# Reading a Nanobody Interface: The W9 Face of a MoaD/ThiS Family Protein

## The target face and the starting binder

The most distinctive residue of this site is a tryptophan, a broad aromatic side chain on a strand. Around it lie leucines and a glutamate on neighboring strands, and loops carrying prolines, glycines, a lysine and a phenylalanine. The target is a MoaD/ThiS family protein from Nonomuraea, and the binder is a nanobody, a single antibody domain that makes contact mainly through its three CDR loops. Everything below about structure and binding was computed, not observed at the bench, so whether any of these designs really binds is unknown.

Target sequence: MALGKVRYWAAAKQAAGVAEETFEAATLGELMTKITENRAELARIVSRSSFLIDGSPVGKRPHDEVPLGDGVTVEVLPPFAGG

Starting binder sequence: EVQLQASGGGLVQAGGSLRLSCAASRSISDFIFYGWYRQAPGKQRELVASIIFGEGTYYPDSVKGRFAISRDNAENTVYLQMNSLKPEDTAVYYCNTLDNGGDEFWGQGTQVTVSS

Predicted complex (target, then binder):
Amino acid sequence: MALGKVRYWAAAKQAAGVAEETFEAATLGELMTKITENRAELARIVSRSSFLIDGSPVGKRPHDEVPLGDGVTVEVLPPFAGG
Amino acid sequence: EVQLQASGGGLVQAGGSLRLSCAASRSISDFIFYGWYRQAPGKQRELVASIIFGEGTYYPDSVKGRFAISRDNAENTVYLQMNSLKPEDTAVYYCNTLDNGGDEFWGQGTQVTVSS
């Protein structure tokens, strides 16, 4: 279990209604489940987003296999709208 | 596809400064993330600076206050300003970016050597 903060950017910030919030989770997958619970619009945006763990991209790793440590900052980076 | 070219490395004495450049083949405003990394011989590659959406920056404690990432849209280039350099900053420095799909693209490295 890790206590950390998740920060939302752009459309993710709009959908979450906050710029950041604290969380308790052991993996990125667990975090994604918690922050999207009862938040349908945020869940849609998160499904298309990239993530940073303390500034580093997660890449293609399965989210349930990405551990989170105490004091971690997770960034949610949605793709640019439009196009 | 994007091509990145890192440059600006060299030999510098401890306490000195260098500015690294990462020139992109496409507009730098097209990407959600740029990062600078370094790798010393026998060590893992580590992040030393990143910038998201053109303004959100991140630095590990080992370089905070000494390194600064910035961008210049007109020159299509992302910079790493390195001040108060120490011998332990000696490494090959790399830049990368993420596109909208979350795919990473990496530049070739540039050597930075800090003598005592």

Residues are numbered sequentially along each chain, not by an antibody scheme. The tryptophan is target W9. In the starting model, binder I52 and F53 (CDR2) lay against W9 and L77, and I32 (CDR1) against L77 and F80. Binder F33 (CDR1), L98 and E104 (both CDR3) met P57, while Y58 (CDR2) and the framework residue L47 covered the D54–G55 loop. In CDR3, N100 held F80 and D103 paired with K60. Each step below changed the template, the best design up to that point.

## The P57 loop and the strand patch

Step 1 introduced E55D+E104Q, in CDR2 and CDR3. Binding by the double variant was predicted to trail that of the template, which was kept. Binder E104 had packed against target P57, and Q104 still did. Binder E55 had no steady partner, and D55 only grazed W9. These contacts do not explain the loss.

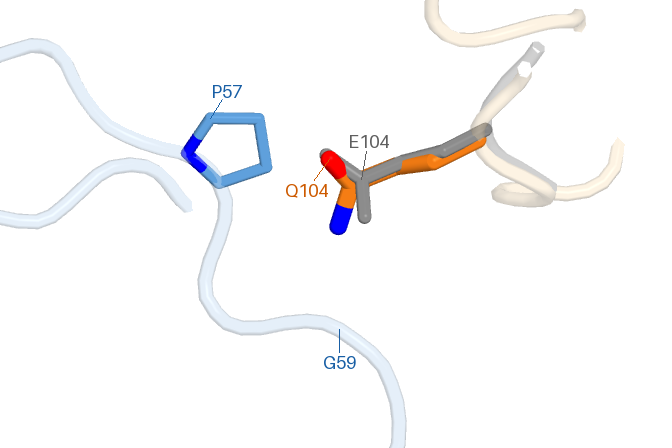
Close-up of E104Q near target P57 and G59, with the old side chain in gray, the new one in orange and the target's residues in blue. Here and below, any dashes link polar atoms that lie close in one sampled model; the text follows the consensus of the predictions, so the two can differ.

Step 2 introduced D30S+F33Y, both in CDR1. Carrying these mutations, the binder was predicted to attach about as firmly as before, and the template was not replaced. Residue 30 touched F80 only lightly in either form. F33 had packed on L52 and P57; Y33 kept both, reached G55, and added a hydrogen bond to that residue's backbone. The tyrosine's hydroxyl suits a polar loop edge, though the pair as a whole showed no predicted gain.

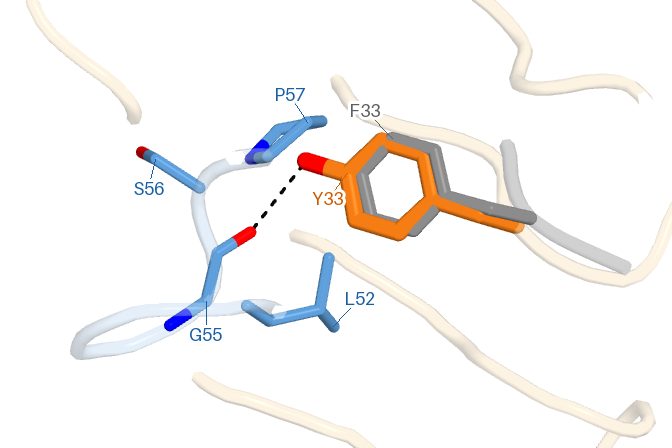
Close-up of F33Y with target residues L52, G55, S56 and P57.

Step 3 introduced I52E+Y58F in CDR2. With both in the template, binding was predicted to weaken, so they were dropped. I52 had packed on W9 and L77; E52 kept W9, lost L77 and sat close to E75, which has the same charge. F58 held on to D54 and G55 just as Y58 had. The repulsion at E75 is a likely contributor, although the mutations were not separated.

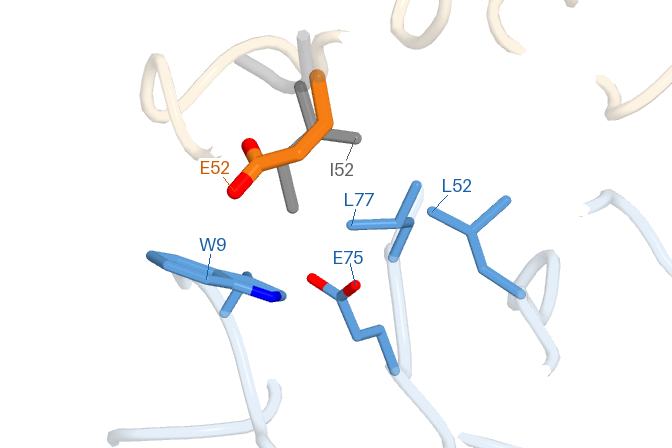
Close-up of I52E with target residues W9, L52, E75 and L77.

Step 4 introduced I52R+D103G, in CDR2 and CDR3. Binding by this variant was predicted to trail that of the template, which stayed in place. R52 formed a salt bridge with E75 but gave up the packing on W9 and L77. G103 could no longer make the salt bridge that D103 had made with K60. Elsewhere, D30 gained packing on F80 and F33 lost P57. One ion pair was gained and another lost, so the missing hydrophobic contact may have tipped the balance.

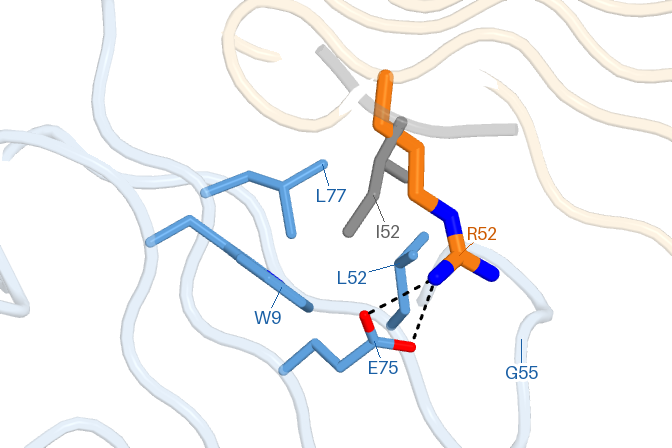
Close-up of I52R with target residues W9, L52, G55, E75 and L77.

Step 5 introduced I52L+Y58V in CDR2. Carrying them, the binder was expected to attach less firmly, and the template was retained. L52 still packed on W9 and L77. V58, however, lost the D54 and G55 contacts of Y58 and merely brushed R7. F33 swapped P57 for L77, and binder Y37 gained a hydrogen bond to the backbone of G55. Valine is much smaller than tyrosine, which probably left the loop poorly covered.

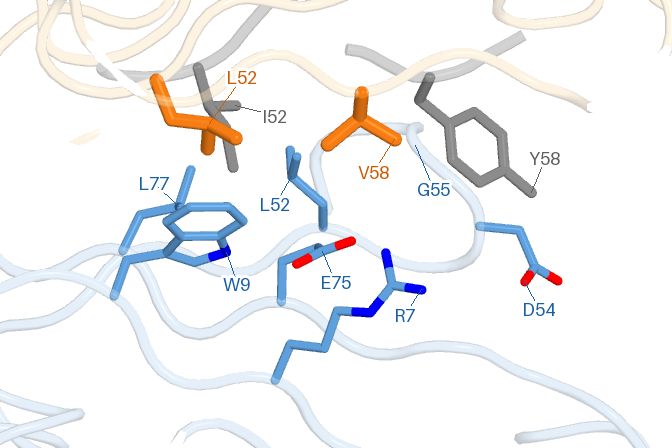
Close-up of I52L and Y58V with target residues R7, W9, L52, D54, G55, E75 and L77.

Step 6 introduced I52F+N100W, in CDR2 and CDR3. With this pair in the template, predicted binding was left essentially unchanged, and the template remained. F52 packed on W9 and L77, as I52 had, and also on L52 and E75. W100 still packed on P79 and F80 but lost N100's hydrogen bond to the backbone of F80. I32 lost its contacts with L77 and F80, while Y37 and binder S50 gained hydrogen bonds, to S56 and to the backbone of G55. The larger aromatic surface may have offset the losses.

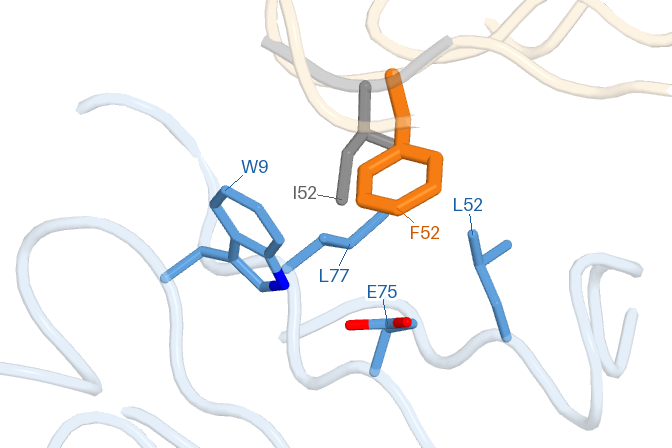
Close-up of I52F with target residues W9, L52, E75 and L77.

## The F80 corner and the G55 loop

Step 7 introduced I32L+E104R, in CDR1 and CDR3. Binding by this variant was predicted to fall far behind that of the template, which was kept. I32 had packed on L77 and F80, and E104 on P57. The model of the variant was too uncertain to show what replaced those contacts, so the cause stays open.

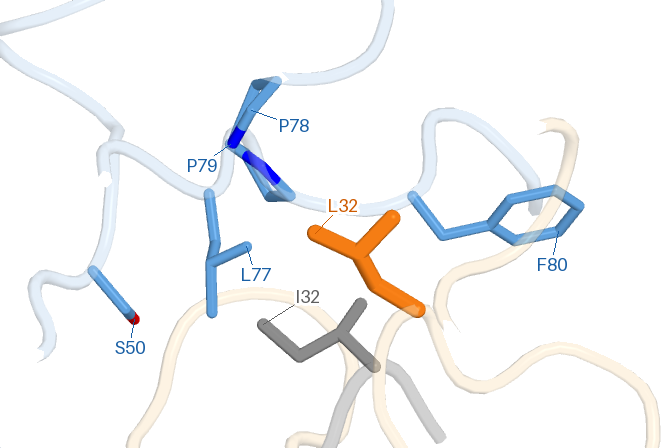
Close-up of I32L with target residues S50, L77, P78, P79 and F80.

Step 8 introduced D30I+S50Q, in CDR1 and CDR2. Carrying them, the binder was predicted to attach far less firmly, and neither was carried forward. Both original residues made only light contacts, D30 with F80 and binder S50 with G55. Again the variant could not be placed reliably, and such light contacts do not account for so large a drop.

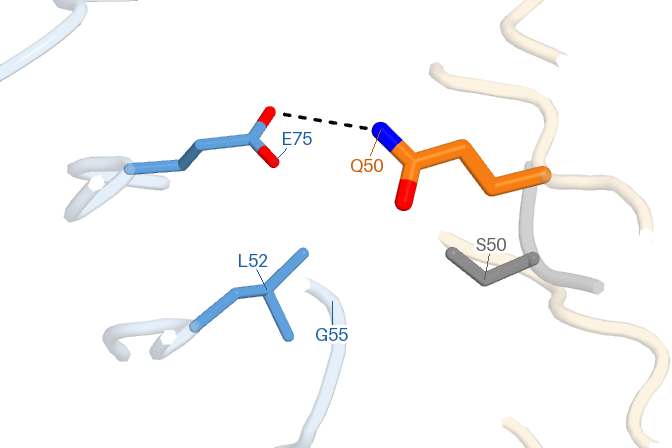
Close-up of S50Q with target residues L52, G55 and E75.

Step 9 introduced F33Y+G102N, in CDR1 and CDR3. With both in the template, binding was predicted to improve, and this variant became the new template. Y33 kept the packing on L52 and P57 and added a hydrogen bond to the backbone of G55. G102 had only brushed target S50; N102 hydrogen-bonded to it and packed on G59. Binder S50 now engaged G55, and I52 reached E75, while I32 and F53 let go of L77. Added polar contacts with the loops may explain the gain, but the pair shares the credit.

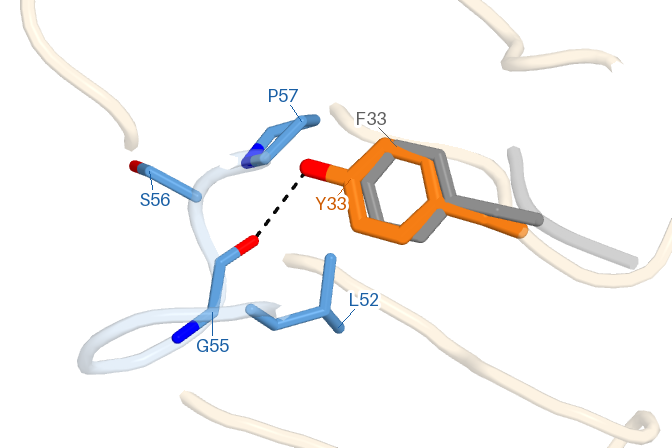
Close-up of F33Y with target residues L52, G55, S56 and P57.

Step 10 introduced G54S+E55G in CDR2. Binding by this variant was predicted to trail that of the template, which still carried F33Y+G102N alone. S54 packed on W9, where G54 had no steady partner, and G55 of the binder lost E55's faint touch on W9. I32 and F53 regained L77, but binder S50 lost its hold on target G55, and I52 its contact with E75. Those losses may have outweighed the gains.

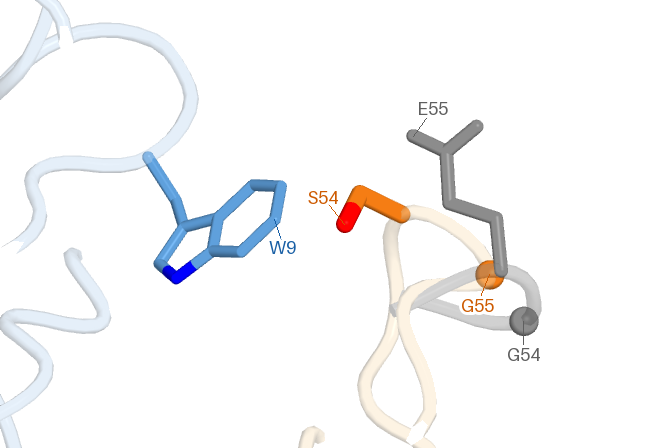
Close-up of G54S and E55G near target W9, with the old binder laid onto the new pose.

## The CDR1 contacts and the F80 backbone

Step 11 introduced S29G+Y33K in CDR1. Carrying them, the binder was predicted to attach far less firmly, and the template stood. S29 had only grazed F80, whereas Y33 had packed on L52 and P57 and hydrogen-bonded to the backbone of G55. No trustworthy arrangement emerged for the variant. Lysine lacks an aromatic ring, so the loss of Y33's packing is a plausible factor.

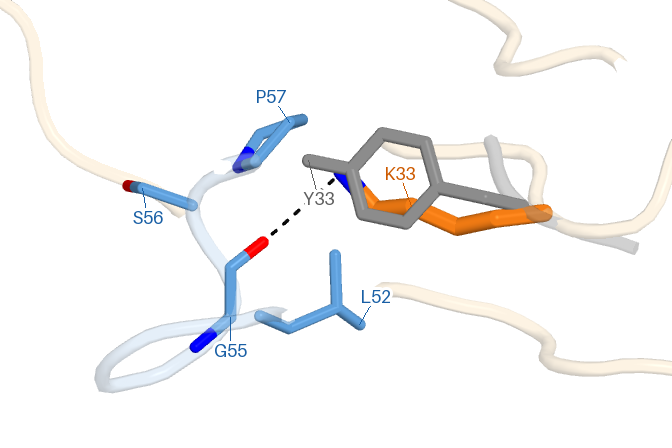
Close-up of Y33K with target residues L52, G55, S56 and P57.

Step 12 introduced I32L+N100D, in CDR1 and CDR3. With this pair in the template, binding was predicted to weaken, and the pair was set aside. L32 kept the packing on F80. D100 kept P79 but lost both the packing on F80 and the hydrogen bond to its backbone. Binder S50 also lost its hydrogen bond to the backbone of G55. The weaker grip on F80 probably mattered.

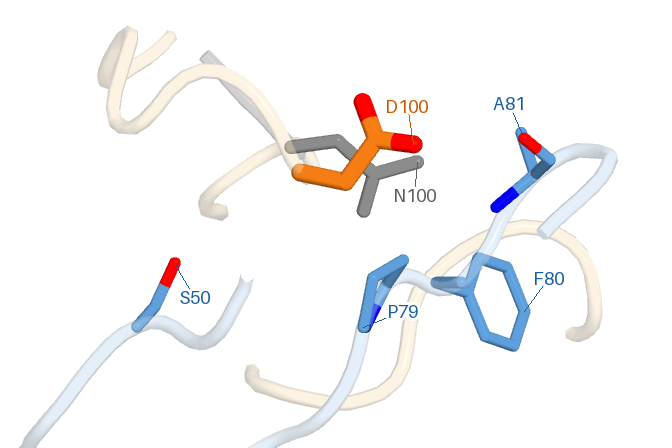
Close-up of N100D with target residues S50, P79, F80 and A81.

## The W9 edge and its charged neighbors

Step 13 introduced F53I+E55R in CDR2. Binding by this variant was predicted to trail that of the template by a wide margin, and the template was kept. F53 had packed on W9 and A10; I53 packed on F80 instead. R55 packed on W9 and E75 and formed a salt bridge with E75, but it also sat near R7, another positive charge. I52 lost W9, and binder S50 lost G55, while Y37 gained a hydrogen bond to S56 and N102 packed on target S50. Losing an aromatic side chain from W9 may have cost more than the new ion pair returned.

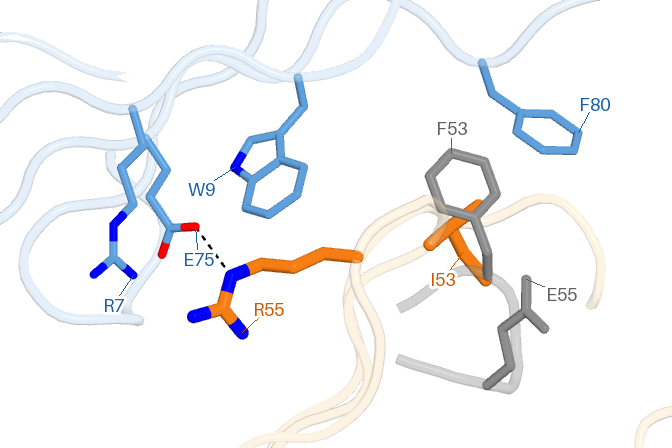
Close-up of F53I and E55R with target residues R7, W9, E75 and F80, the old binder laid onto the new pose.

Step 14 introduced Y58K+N100W, in CDR2 and CDR3. Carrying them, the binder was predicted to attach much less firmly, and the template did not change. K58 gained a salt bridge with E75 but lost D54 and G55 and came close to the like-charged R7. W100 kept F80 but lost P79 and the hydrogen bond to F80's backbone. I32 exchanged F80 for L77, N102 gained a hydrogen bond to the backbone of G59, and binder S50 lost G55. The lost cover over the D54–G55 loop is one likely cause.

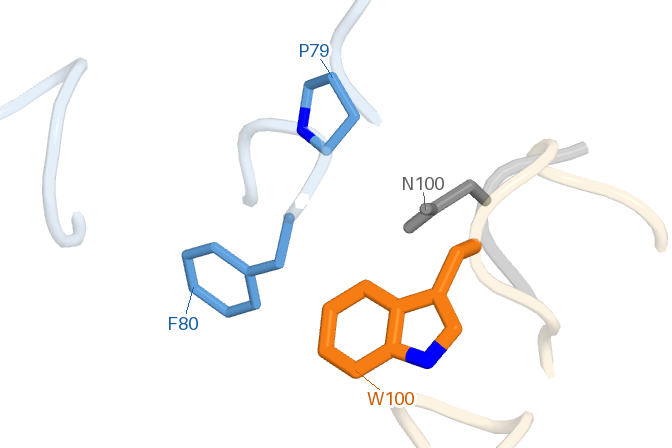
Close-up of N100W with target residues P79 and F80.

Step 15 introduced F53W+D99Q, in CDR2 and CDR3. With both in the template, binding was predicted to weaken greatly, so the template was left alone. W53 packed on W9 and A10, as F53 had, and Q99 lost D99's light touch on target S50. Further off, N100 lost its hydrogen bond to the backbone of F80, and N102 lost its bond to target S50. Those lost polar contacts may be part of the reason.

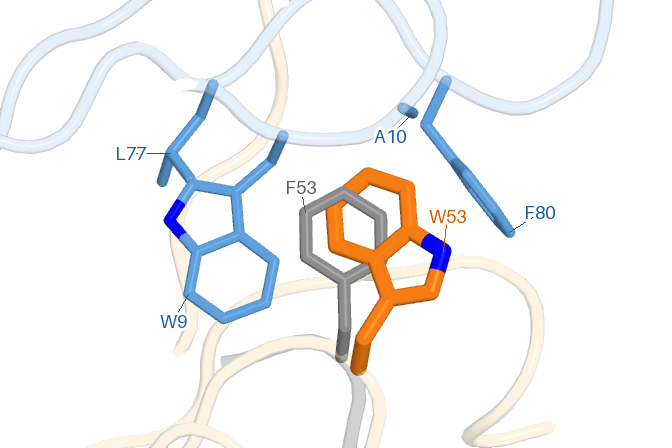
Close-up of F53W with target residues W9, A10, L77 and F80.

## K60, P57 and the far end of the site

Step 16 introduced D30N+D103H, in CDR1 and CDR3. Binding by this variant was predicted to trail that of the template, which was retained. N30 packed on F80, where D30 had only grazed it. H103 lost the salt bridge with K60 and scarcely met that lysine. I32 gained L77, the backbone of G101 hydrogen-bonded to K60, and N102 bonded to the backbone of G59, but binder S50 lost G55. The missing negative charge opposite K60 is a reasonable suspect.

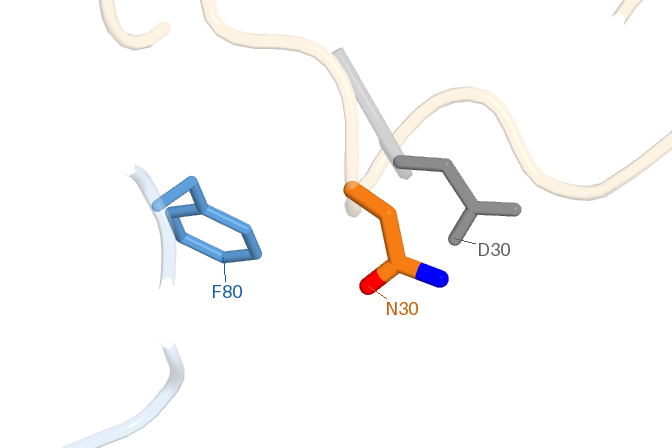
Close-up of D30N with target residue F80.

Step 17 introduced G54S+E104Q, in CDR2 and CDR3. Carrying them, the binder was predicted to attach more firmly, and it became the new template, with F33Y+G102N still in place. S54 found no steady partner, just like G54, and Q104 packed on P57 as E104 had. I32 regained L77, while binder S50 lost its hydrogen bond to the backbone of G55. These small shifts do not clearly explain the gain.

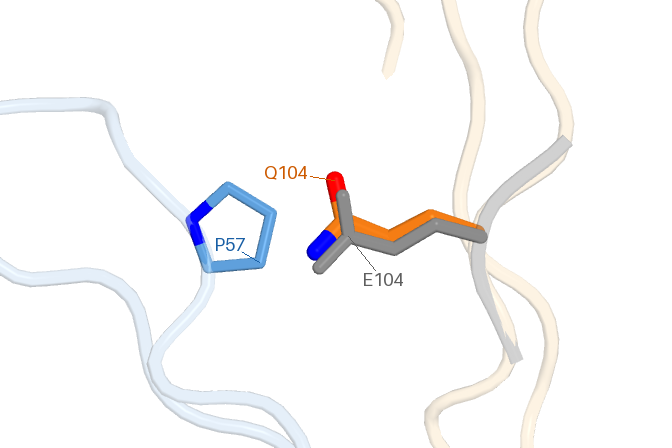
Close-up of E104Q with target residue P57.

Step 18 introduced I32L+G56S, in CDR1 and CDR2. With this pair in the template, binding was predicted to weaken, and the template held. L32 kept F80 but lost L77. S56 of the binder gained packing on W9 and a hydrogen bond to R7, where G56 had only skimmed W9. The new contacts did not make up the difference, and the lost L77 packing may be why.

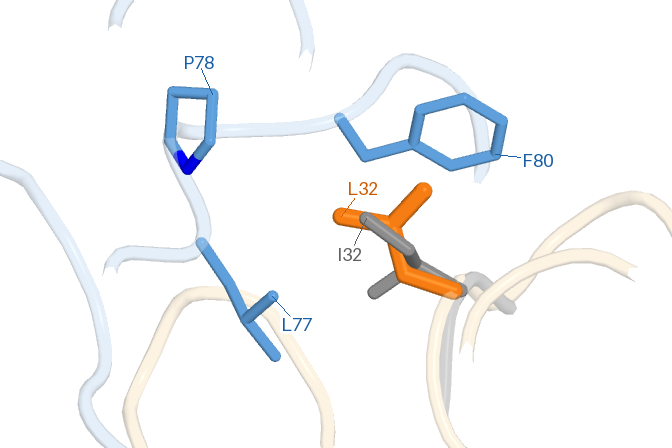
Close-up of I32L with target residues L77, P78 and F80.

The best design overall was therefore the start carrying F33Y+G102N+G54S+E104Q, with predicted binding far better than the start's.

Final binder sequence: EVQLQASGGGLVQAGGSLRLSCAASRSISDFIYYGWYRQAPGKQRELVASIIFSEGTYYPDSVKGRFAISRDNAENTVYLQMNSLKPEDTAVYYCNTLDNGNDQFWGQGTQVTVSS

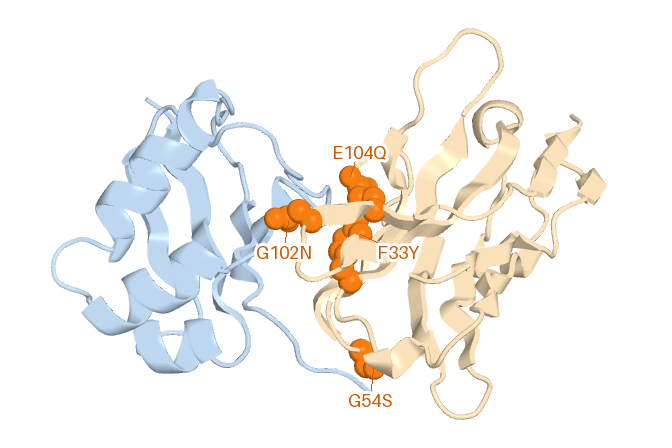
The whole final complex, with the target in pale blue, the binder in pale orange and the side chains that differ from the start as orange spheres.

## What this target wants from a binder

The predictions favor a hydrophobic, uncharged side chain at binder position 52, against W9 and L77. Glutamate and arginine there both came in weaker pairs, while phenylalanine came in a pair that held level. At 53, phenylalanine served best: isoleucine and tryptophan each appeared in far weaker pairs. I32 belongs against L77 and F80, since every pair containing I32L lost ground, though leucine was never tested alone.

The loops ask for a mix of ring and polarity. Tyrosine at 33 fits L52, P57 and the backbone of G55, and tyrosine at 58 covers D54 and G55. Asparagine at 100 holds F80 by packing and by its hydrogen bond, asparagine at 102 reaches S50 and G59, and aspartate at 103 answers K60. Glutamine at 104 is compatible with P57, but it sat in one weaker pair and one stronger one, so its own effect is unsettled.

What to avoid follows from the same evidence. Positive charge at 55 or 58 lies near R7, and both such variants were predicted to be far weaker despite new salt bridges with E75. E55 is best left alone: all its replacements came in weaker pairs, though its contacts do not say why. Because the mutations always came in pairs, these are leanings to test singly, not settled rules.